# Nanobody variants against a CHCC-type zinc finger protein

A single phenylalanine sits on one of the strands of the site considered here, among charged, polar and other nonpolar side chains. The site belongs to a zinc finger CHCC-type domain-containing protein from Hyphomicrobiales, and the binder is a nanobody (VHH).

Target sequence: MDNRINHFQNDKGYNIIKIGVKKFMCAGASPPMDHPHIFINMGDENEKRCPYCSTIYCFDSSLGQEETSPKGCLLLI

Starting nanobody: QVQLQESGGGLVQPGGSLRLSCAASGFTESIIQDSWVRQAPGEGREWVSFIDYEEGEKYYADSVKGRFTIARDNVKNTLYLLMDSLKSDDTAVYYCAKVAEDSGGRLTAYWGQGTQVTVSS

Structure prediction before any mutation:
Amino acid sequence: MDNRINHFQNDKGYNIIKIGVKKFMCAGASPPMDHPHIFINMGDENEKRCPYCSTIYCFDSSLGQEETSPKGCLLLI
Amino acid sequence: QVQLQESGGGLVQPGGSLRLSCAASGFTESIIQDSWVRQAPGEGREWVSFIDYEEGEKYYADSVKGRFTIARDNVKNTLYLLMDSLKSDDTAVYYCAKVAEDSGGRLTAYWGQGTQVTVSS
């Protein structure tokens, strides 16, 4: 099991999701509105936009690795 | 114009092997990620494997670890997926995808038309 990379999804259509990691996978929404899971690395930046679904992910160091704001955007695999 | 073309799919028996290829042309931006994604009939698209070029690491979905290998030939500008020990669950259309990054850090994703892989006895 590869548990080093968390996957996030955006079923509610939020414009911005805050997350506690800088390396992650975006899954889009639940099937059938998903897209190919894409690895995103923010690097030195604190935000990146997913090129598939346009969700903006912002790093928030106060969040744990599995936390999101708004809550509930972690995709459990 | 950016073009991605998959090939190498086909019909194979369980336990067999295939090598998928993805030829790319027309890119003017830096490619930071190559990936393979698959879609079985009636299913969502499932990531299979990707290469992150910023850190040079390869990743595999648990369902394919130990059986599939992602590789790139820089001379031919071709991405490969080497598939061994194929199972019926691997039956799907396989797509290659690339992520490019511009000078402002904006990401653009591209992907091809897909190649059918069928694992059946």

All structures and binding effects below are model predictions, and experiments might show something different. Residues are numbered sequentially along each chain, without an antibody numbering scheme. Each step mutates the current lead, the best design up to that point, beginning with the starting nanobody.

## Step 1: L107F

L107F enlarges a CDR3 leucine whose contacts are unknown, because the starting nanobody cannot be placed reliably on the target. Versus the current lead, the variant is predicted to be the weaker binder. Its placement is also uncertain, so no contact explains the result.

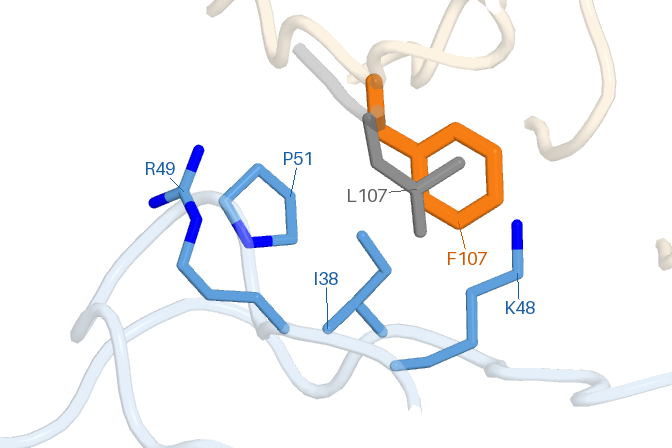
L107F with target I38, K48, R49 and P51, showing the old side chain in gray, the new one in orange and target residues in blue. Each close-up shows one of several predicted models, with close polar atoms joined by dashes; a bond that most other predictions lack is treated as absent in the text.

## Step 2: D52F/V99W

Aromatic side chains replace D52 in CDR2 and V99 in CDR3, neither of which has assignable partners. Relative to the current lead, predicted binding deteriorates. The binding mode remains unresolved, and the two effects cannot be separated.

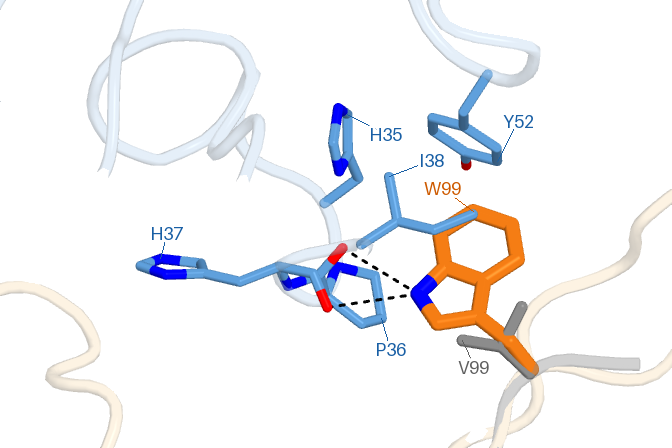
V99W with target H35, P36, H37, I38 and Y52, the old binder laid onto the new pose.

## Step 3: E55D

E55D shortens a CDR2 acid, also without known partners, by one methylene group. The mutation is predicted to tighten binding, and the variant becomes the current lead. A defined complex emerges, in which D55 lies against target K23 and forms a salt bridge with it. This charge pair may help locate CDR2, although it does not explain why the shorter acid does better here.

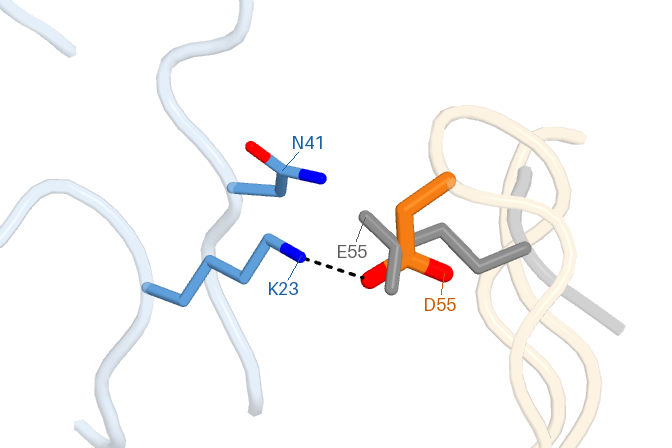
E55D with target K23 and N41.

## Step 4: E57I

Isoleucine replaces E57, a CDR2 residue with no consistent target contact. The modelled interaction keeps about the strength of the current lead, which stays in place. I57 rests against target N3, while binder D52 and E54 gain salt bridges to target K23, and E54 a hydrogen bond to target N41. Additional contacts evidently need not raise predicted affinity.

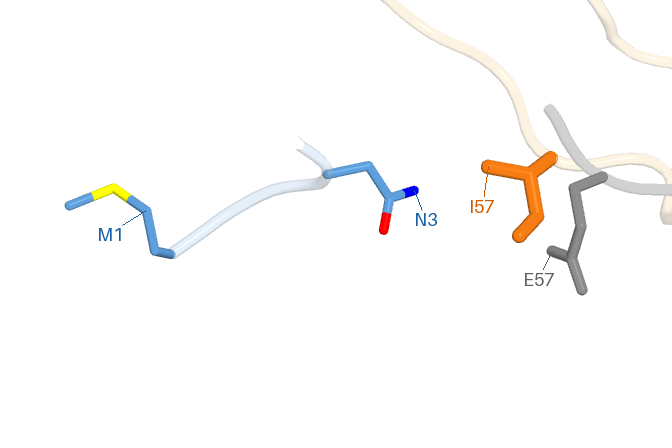
E57I with target M1 and N3.

## Step 5: E101A

E101A removes a CDR3 carboxylate that pairs with target K48 but also lies near the like charge of target E45. Predicted affinity goes down, and the variant has no dependable pose. The attraction to the lysine probably outweighs the repulsion from the neighboring acid.

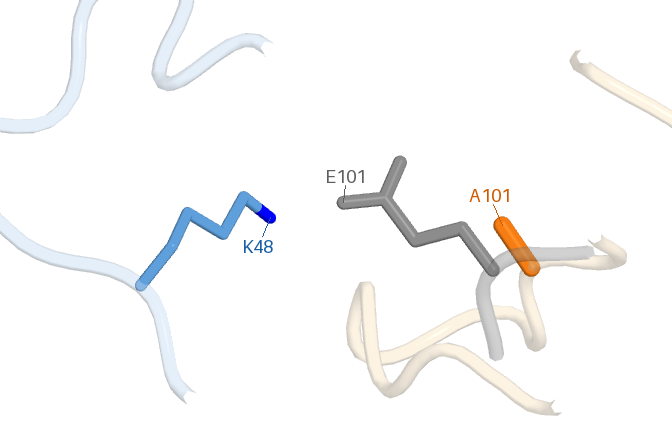
E101A with target K48.

## Step 6: E54R/A109L

E54R reverses the charge of a CDR2 residue that grazes target N41 and G43, and A109L enlarges a CDR3 alanine touching target Y52. The variant is predicted to outbind the current lead by a wide margin, and both mutations are carried forward.

R54 lies along target N41 and hydrogen-bonds to its backbone, despite the nearby positive charge of target K48. L109 reaches target P51 as well as Y52. A new polar anchor and fuller hydrophobic packing are both plausible contributors, but neither is isolated.

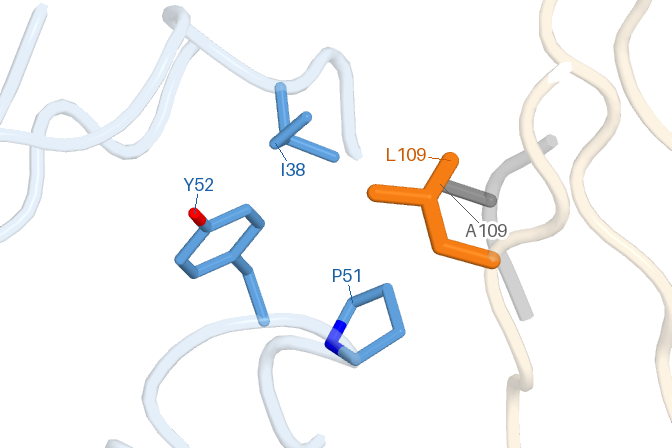
A109L with target I38, P51 and Y52.

## Step 7: R54E/G104Y

R54E replaces the arginine bonded to the backbone of target N41, and G104Y adds a ring at a CDR3 position with no stable contact. Versus the current lead, this is expected to be the weaker binder. E54 hydrogen-bonds to N41, Y104 finds no lasting partner, and framework W47 meets target H7. Losing the arginine's packing and backbone bond may be the cost, though the tyrosine could contribute.

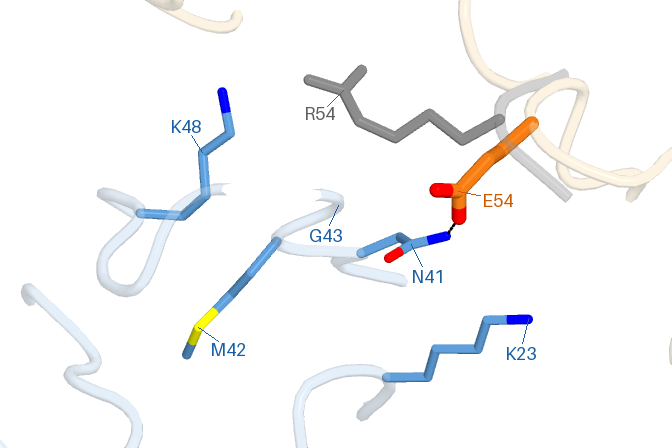
R54E with target K23, N41, M42, G43 and K48.

## Step 8: Q33W/Y59Q

Both mutated residues, Q33 in CDR1 and Y59 in CDR2, touch target F39, and Q33 also hydrogen-bonds to its backbone. Computed binding deteriorates sharply, and the nanobody can no longer be placed with confidence. Tryptophan may crowd the strand while glutamine withdraws an aromatic neighbor from F39, but this is conjecture.

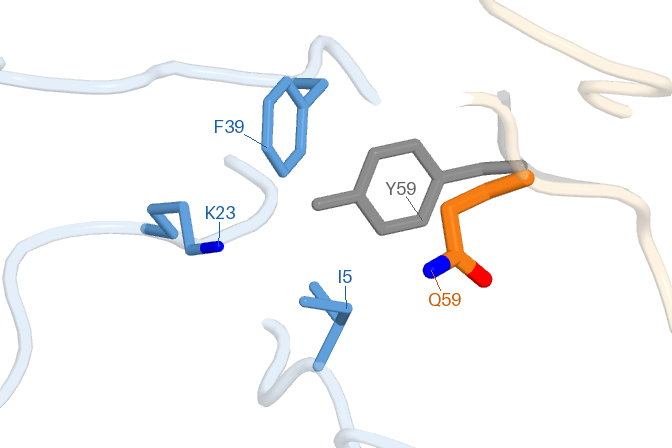
Y59Q with target I5, K23 and F39, the variant laid onto the earlier design's pose.

## Step 9: D52L/L109W

D52L removes an acid that touches target F39 and hydrogen-bonds to N41, while L109W enlarges the leucine against target P51 and Y52. Engineered into the current lead, the pair is predicted to loosen binding greatly. No reliable pose remains. A lost hydrogen bond, excess bulk or both could be responsible.

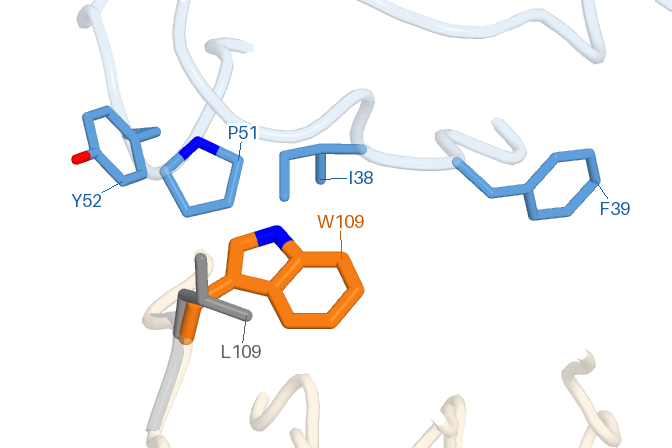
L109W with target I38, F39, P51 and Y52, the variant laid onto the earlier design's pose.

## Step 10: Q33I

Q33I changes only the glutamine that touches target F39 and bonds to its backbone. The modelled interaction loses strength against the current lead. I33 still contacts F39, but its side chain cannot form a hydrogen bond, which suggests that packing alone is a poor substitute here.

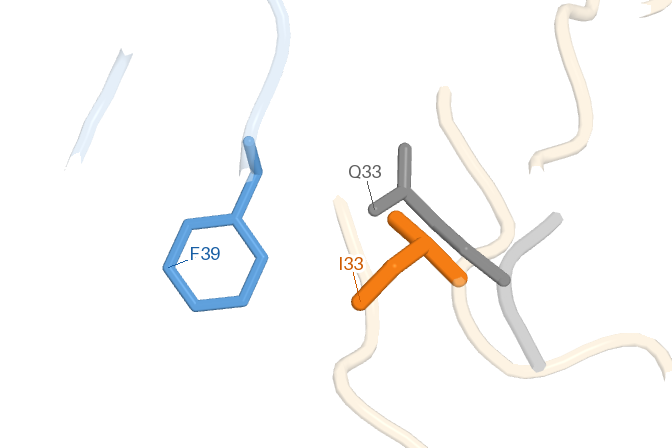
Q33I with target F39.

## Step 11: Y59F/G105S

Y59F removes the hydroxyl from a ring touching target F39. G105S adds a side chain to a CDR3 glycine whose backbone hydrogen-bonds to target K48. Predicted affinity goes down.

F59 touches target I5 and F39, while S105 keeps the backbone bond and adds a hydrogen bond to target E45. Binder W47, D55 and E57 gain contacts with target H37, N41 and K23, respectively. These contacts do not explain the decline; one possibility is that the loop needs glycine's conformational freedom.

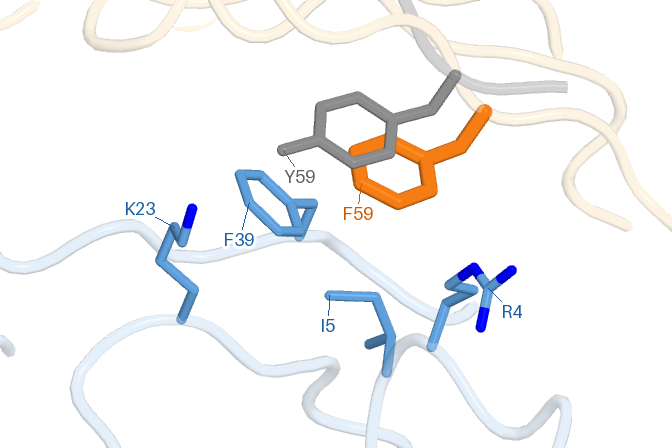
Y59F with target R4, I5, K23 and F39.

## Step 12: D55E/G104Y

D55E lengthens the acid paired with target K23, and G104Y replaces a glycine with no regular partner. The variant is predicted to outbind the current lead and takes its place.

E55 keeps the salt bridge, lies against K23 and hydrogen-bonds to target N41, while binder R54 gains contact with target G43. Y104 makes no persistent contact. The longer acid's reach may help in this background, but aspartate was favored in step 3, so an indirect effect of the tyrosine is also possible.

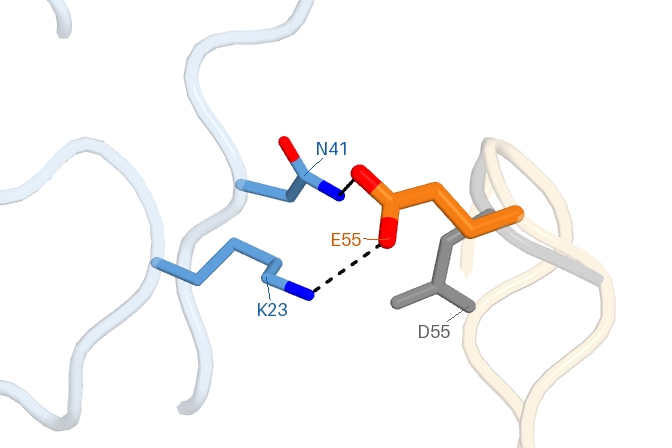
D55E with target K23 and N41.

## Step 13: D52E/L107T

D52E extends the acid contacting target F39 and N41, and L107T shrinks the leucine lying against target K48 and P51. Versus the current lead, the variant is predicted to be much the weaker binder.

E52 retains the F39 contact and the hydrogen bond to N41, but no longer packs against N41. T107 keeps P51 and gains a backbone hydrogen bond to target R49 while losing K48. The lost packing may matter more than the gains, which include framework contacts with target P36 and H37.

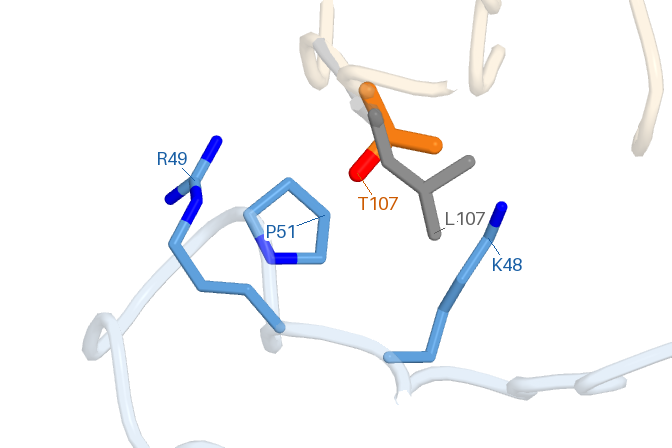
L107T with target K48, R49 and P51.

## Step 14: F50T/R54M

F50T removes a CDR2 ring spanning target M25 and F39, and R54M replaces the arginine against target N41 and G43. Predicted binding deteriorates markedly. T50 keeps only F39, M54 touches N41 without the backbone bond, and binder D52 stops packing against N41. Either substitution could account for the decline, which new contacts by binder V37, W47 and Y59 do not offset.

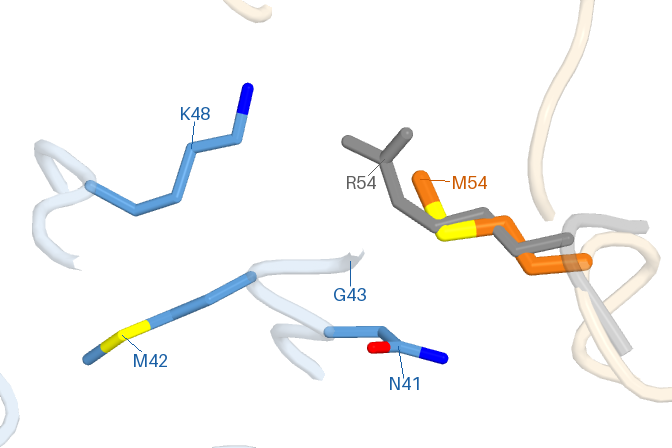
R54M with target N41, M42, G43 and K48.

## Step 15: E55T

E55T puts a short, neutral side chain in place of the acid engaging target K23 and N41. The mutation is expected to loosen binding severely. T55 has no consistent partner, and the nanobody adopts a different pose. Since both aspartate and glutamate can pair with K23, negative charge is probably the important property here.

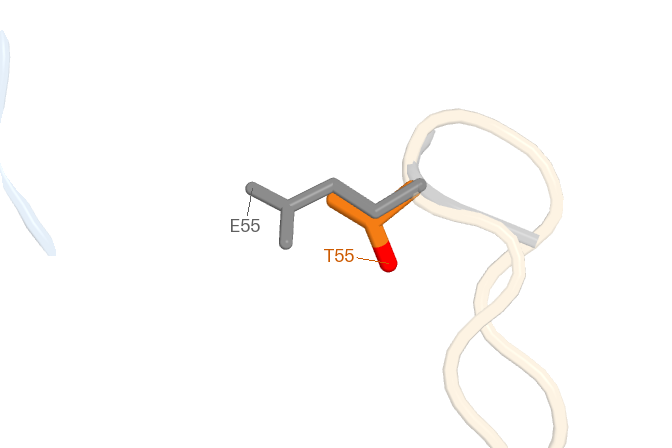
E55T, with the old binder laid onto the new pose.

## Step 16: R54E/L107Y

This pair replaces the arginine bonded to target N41 and the leucine against target K48 and P51. The computed interaction loses much strength against the current lead. In an altered pose, E54 touches target F39, while Y107 contacts target I40, K48 and P51 and bonds to the N41 backbone. The rearrangement suggests that one or both residues suit the previous binding mode poorly.

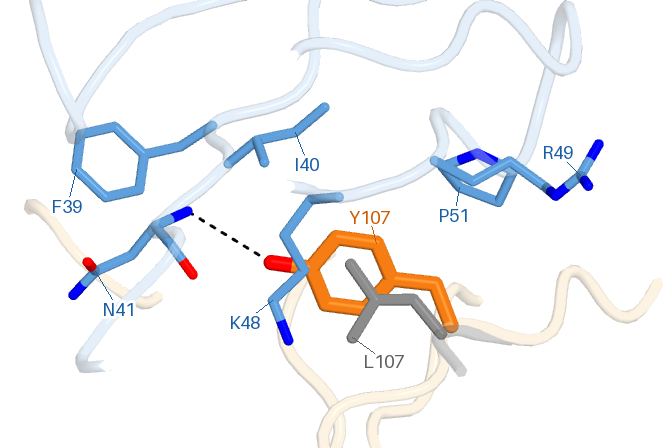
L107Y with target F39, I40, N41, K48, R49 and P51.

## Step 17: R54H/Y59L

R54H shortens the side chain reaching the backbone of target N41, and Y59L replaces a tyrosine that now touches target I5. Predicted affinity falls steeply.

H54 still touches N41, without the backbone bond, and L59 still touches I5. Elsewhere, binder Q33 loses its packing with target F39, and binder R45 and D52 lose hydrogen bonds to target Y52 and N41. Despite new contacts by binder V37, W47 and E57, the disturbance appears to spread across the interface.

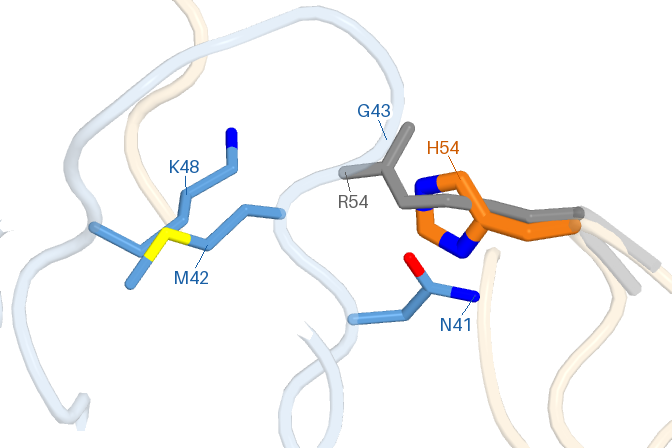
R54H with target N41, M42, G43 and K48.

## Step 18: R54N/G105I

Asparagine replaces the arginine at target N41 and G43, and isoleucine replaces the glycine bonded to target K48. The variant is predicted to fall far short of the current lead. The pose changes, leaving N54 without a stable partner and I105 against N41. Both original hydrogen bonds are gone, plausibly through shorter reach at 54 and added bulk at 105.

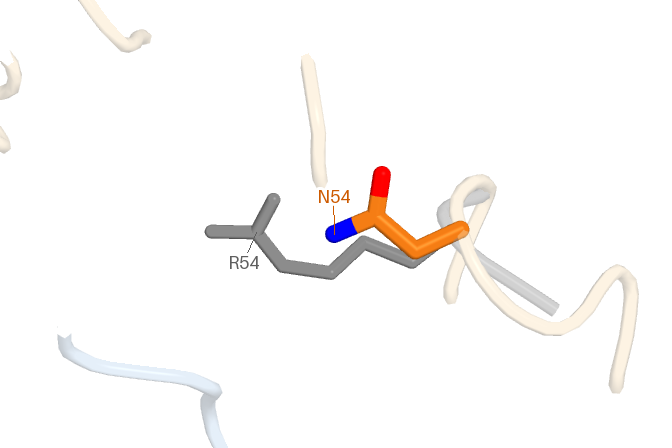
R54N, with the old binder laid onto the new pose.

## Step 19: G105L

G105L changes only the glycine whose backbone bonds to target K48. Versus the current lead, the variant is expected to bind far more weakly. L105 preserves that bond and touches target E45, whose charge is no longer close to binder E101. The contacts offer no clear explanation, but a side chain here may strain or crowd the loop, consistent with the serine and isoleucine variants.

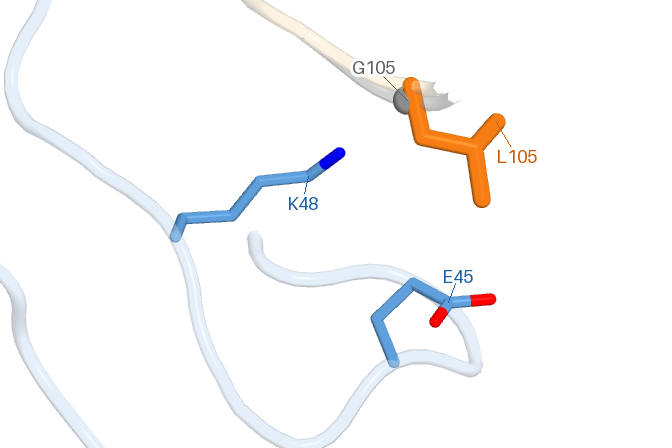
G105L with target E45 and K48.

## The final design: E54R/G104Y/A109L

The best design is the step 12 variant, which is predicted to bind far better than the start and has a confidently modelled interface. It carries E54R/G104Y/A109L, position 55 having returned to glutamate.

Final sequence: QVQLQESGGGLVQPGGSLRLSCAASGFTESIIQDSWVRQAPGEGREWVSFIDYREGEKYYADSVKGRFTIARDNVKNTLYLLMDSLKSDDTAVYYCAKVAEDSYGRLTLYWGQGTQVTVSS

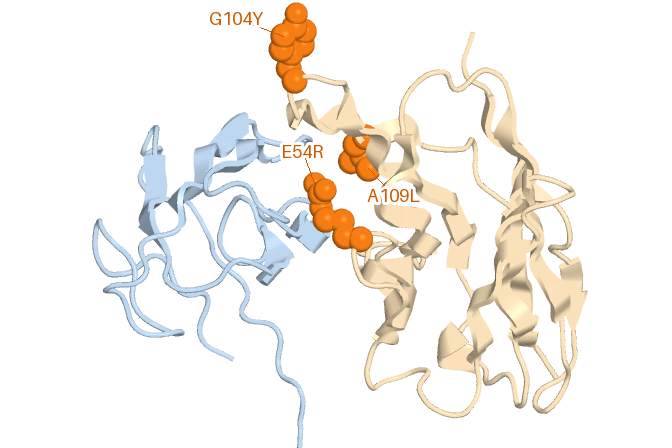
The final complex, with the target in pale blue, the binder in pale orange and side chains that differ from the start as orange spheres.

## What the predictions favor

Around target K23, F39 and N41, the predictions favor polar side chains of suitable reach. Single mutations support glutamine at binder position 33, bonded to the F39 backbone, and an acid at 55, paired with K23. Paired mutations give less direct support to arginine at 54 and aspartate at 52, both bonded to N41, to phenylalanine at 50 against target M25 and F39, and to tyrosine at 59 near target I5.

In CDR3, they favor glutamate at 101 opposite target K48, glycine at 105, and leucines at 107 and 109, which together cover target I38, K48, P51 and Y52. Framework R45 and W111 contact target P36 and Y52, and W47 contacts target M25, but these positions are untested. Binder Y104 has no evident contact role, and position 57 tolerates isoleucine in an earlier lead, although E57 pairs with target K23 in the final complex.

The predictions argue against neutralizing binder positions 55 or 101, giving up the hydrogen bonds at 33 or 54, adding a side chain at 105, or exchanging the two CDR3 leucines for aromatic residues. Additional contacts alone are a poor guide, since several variants gain them while predicted binding weakens.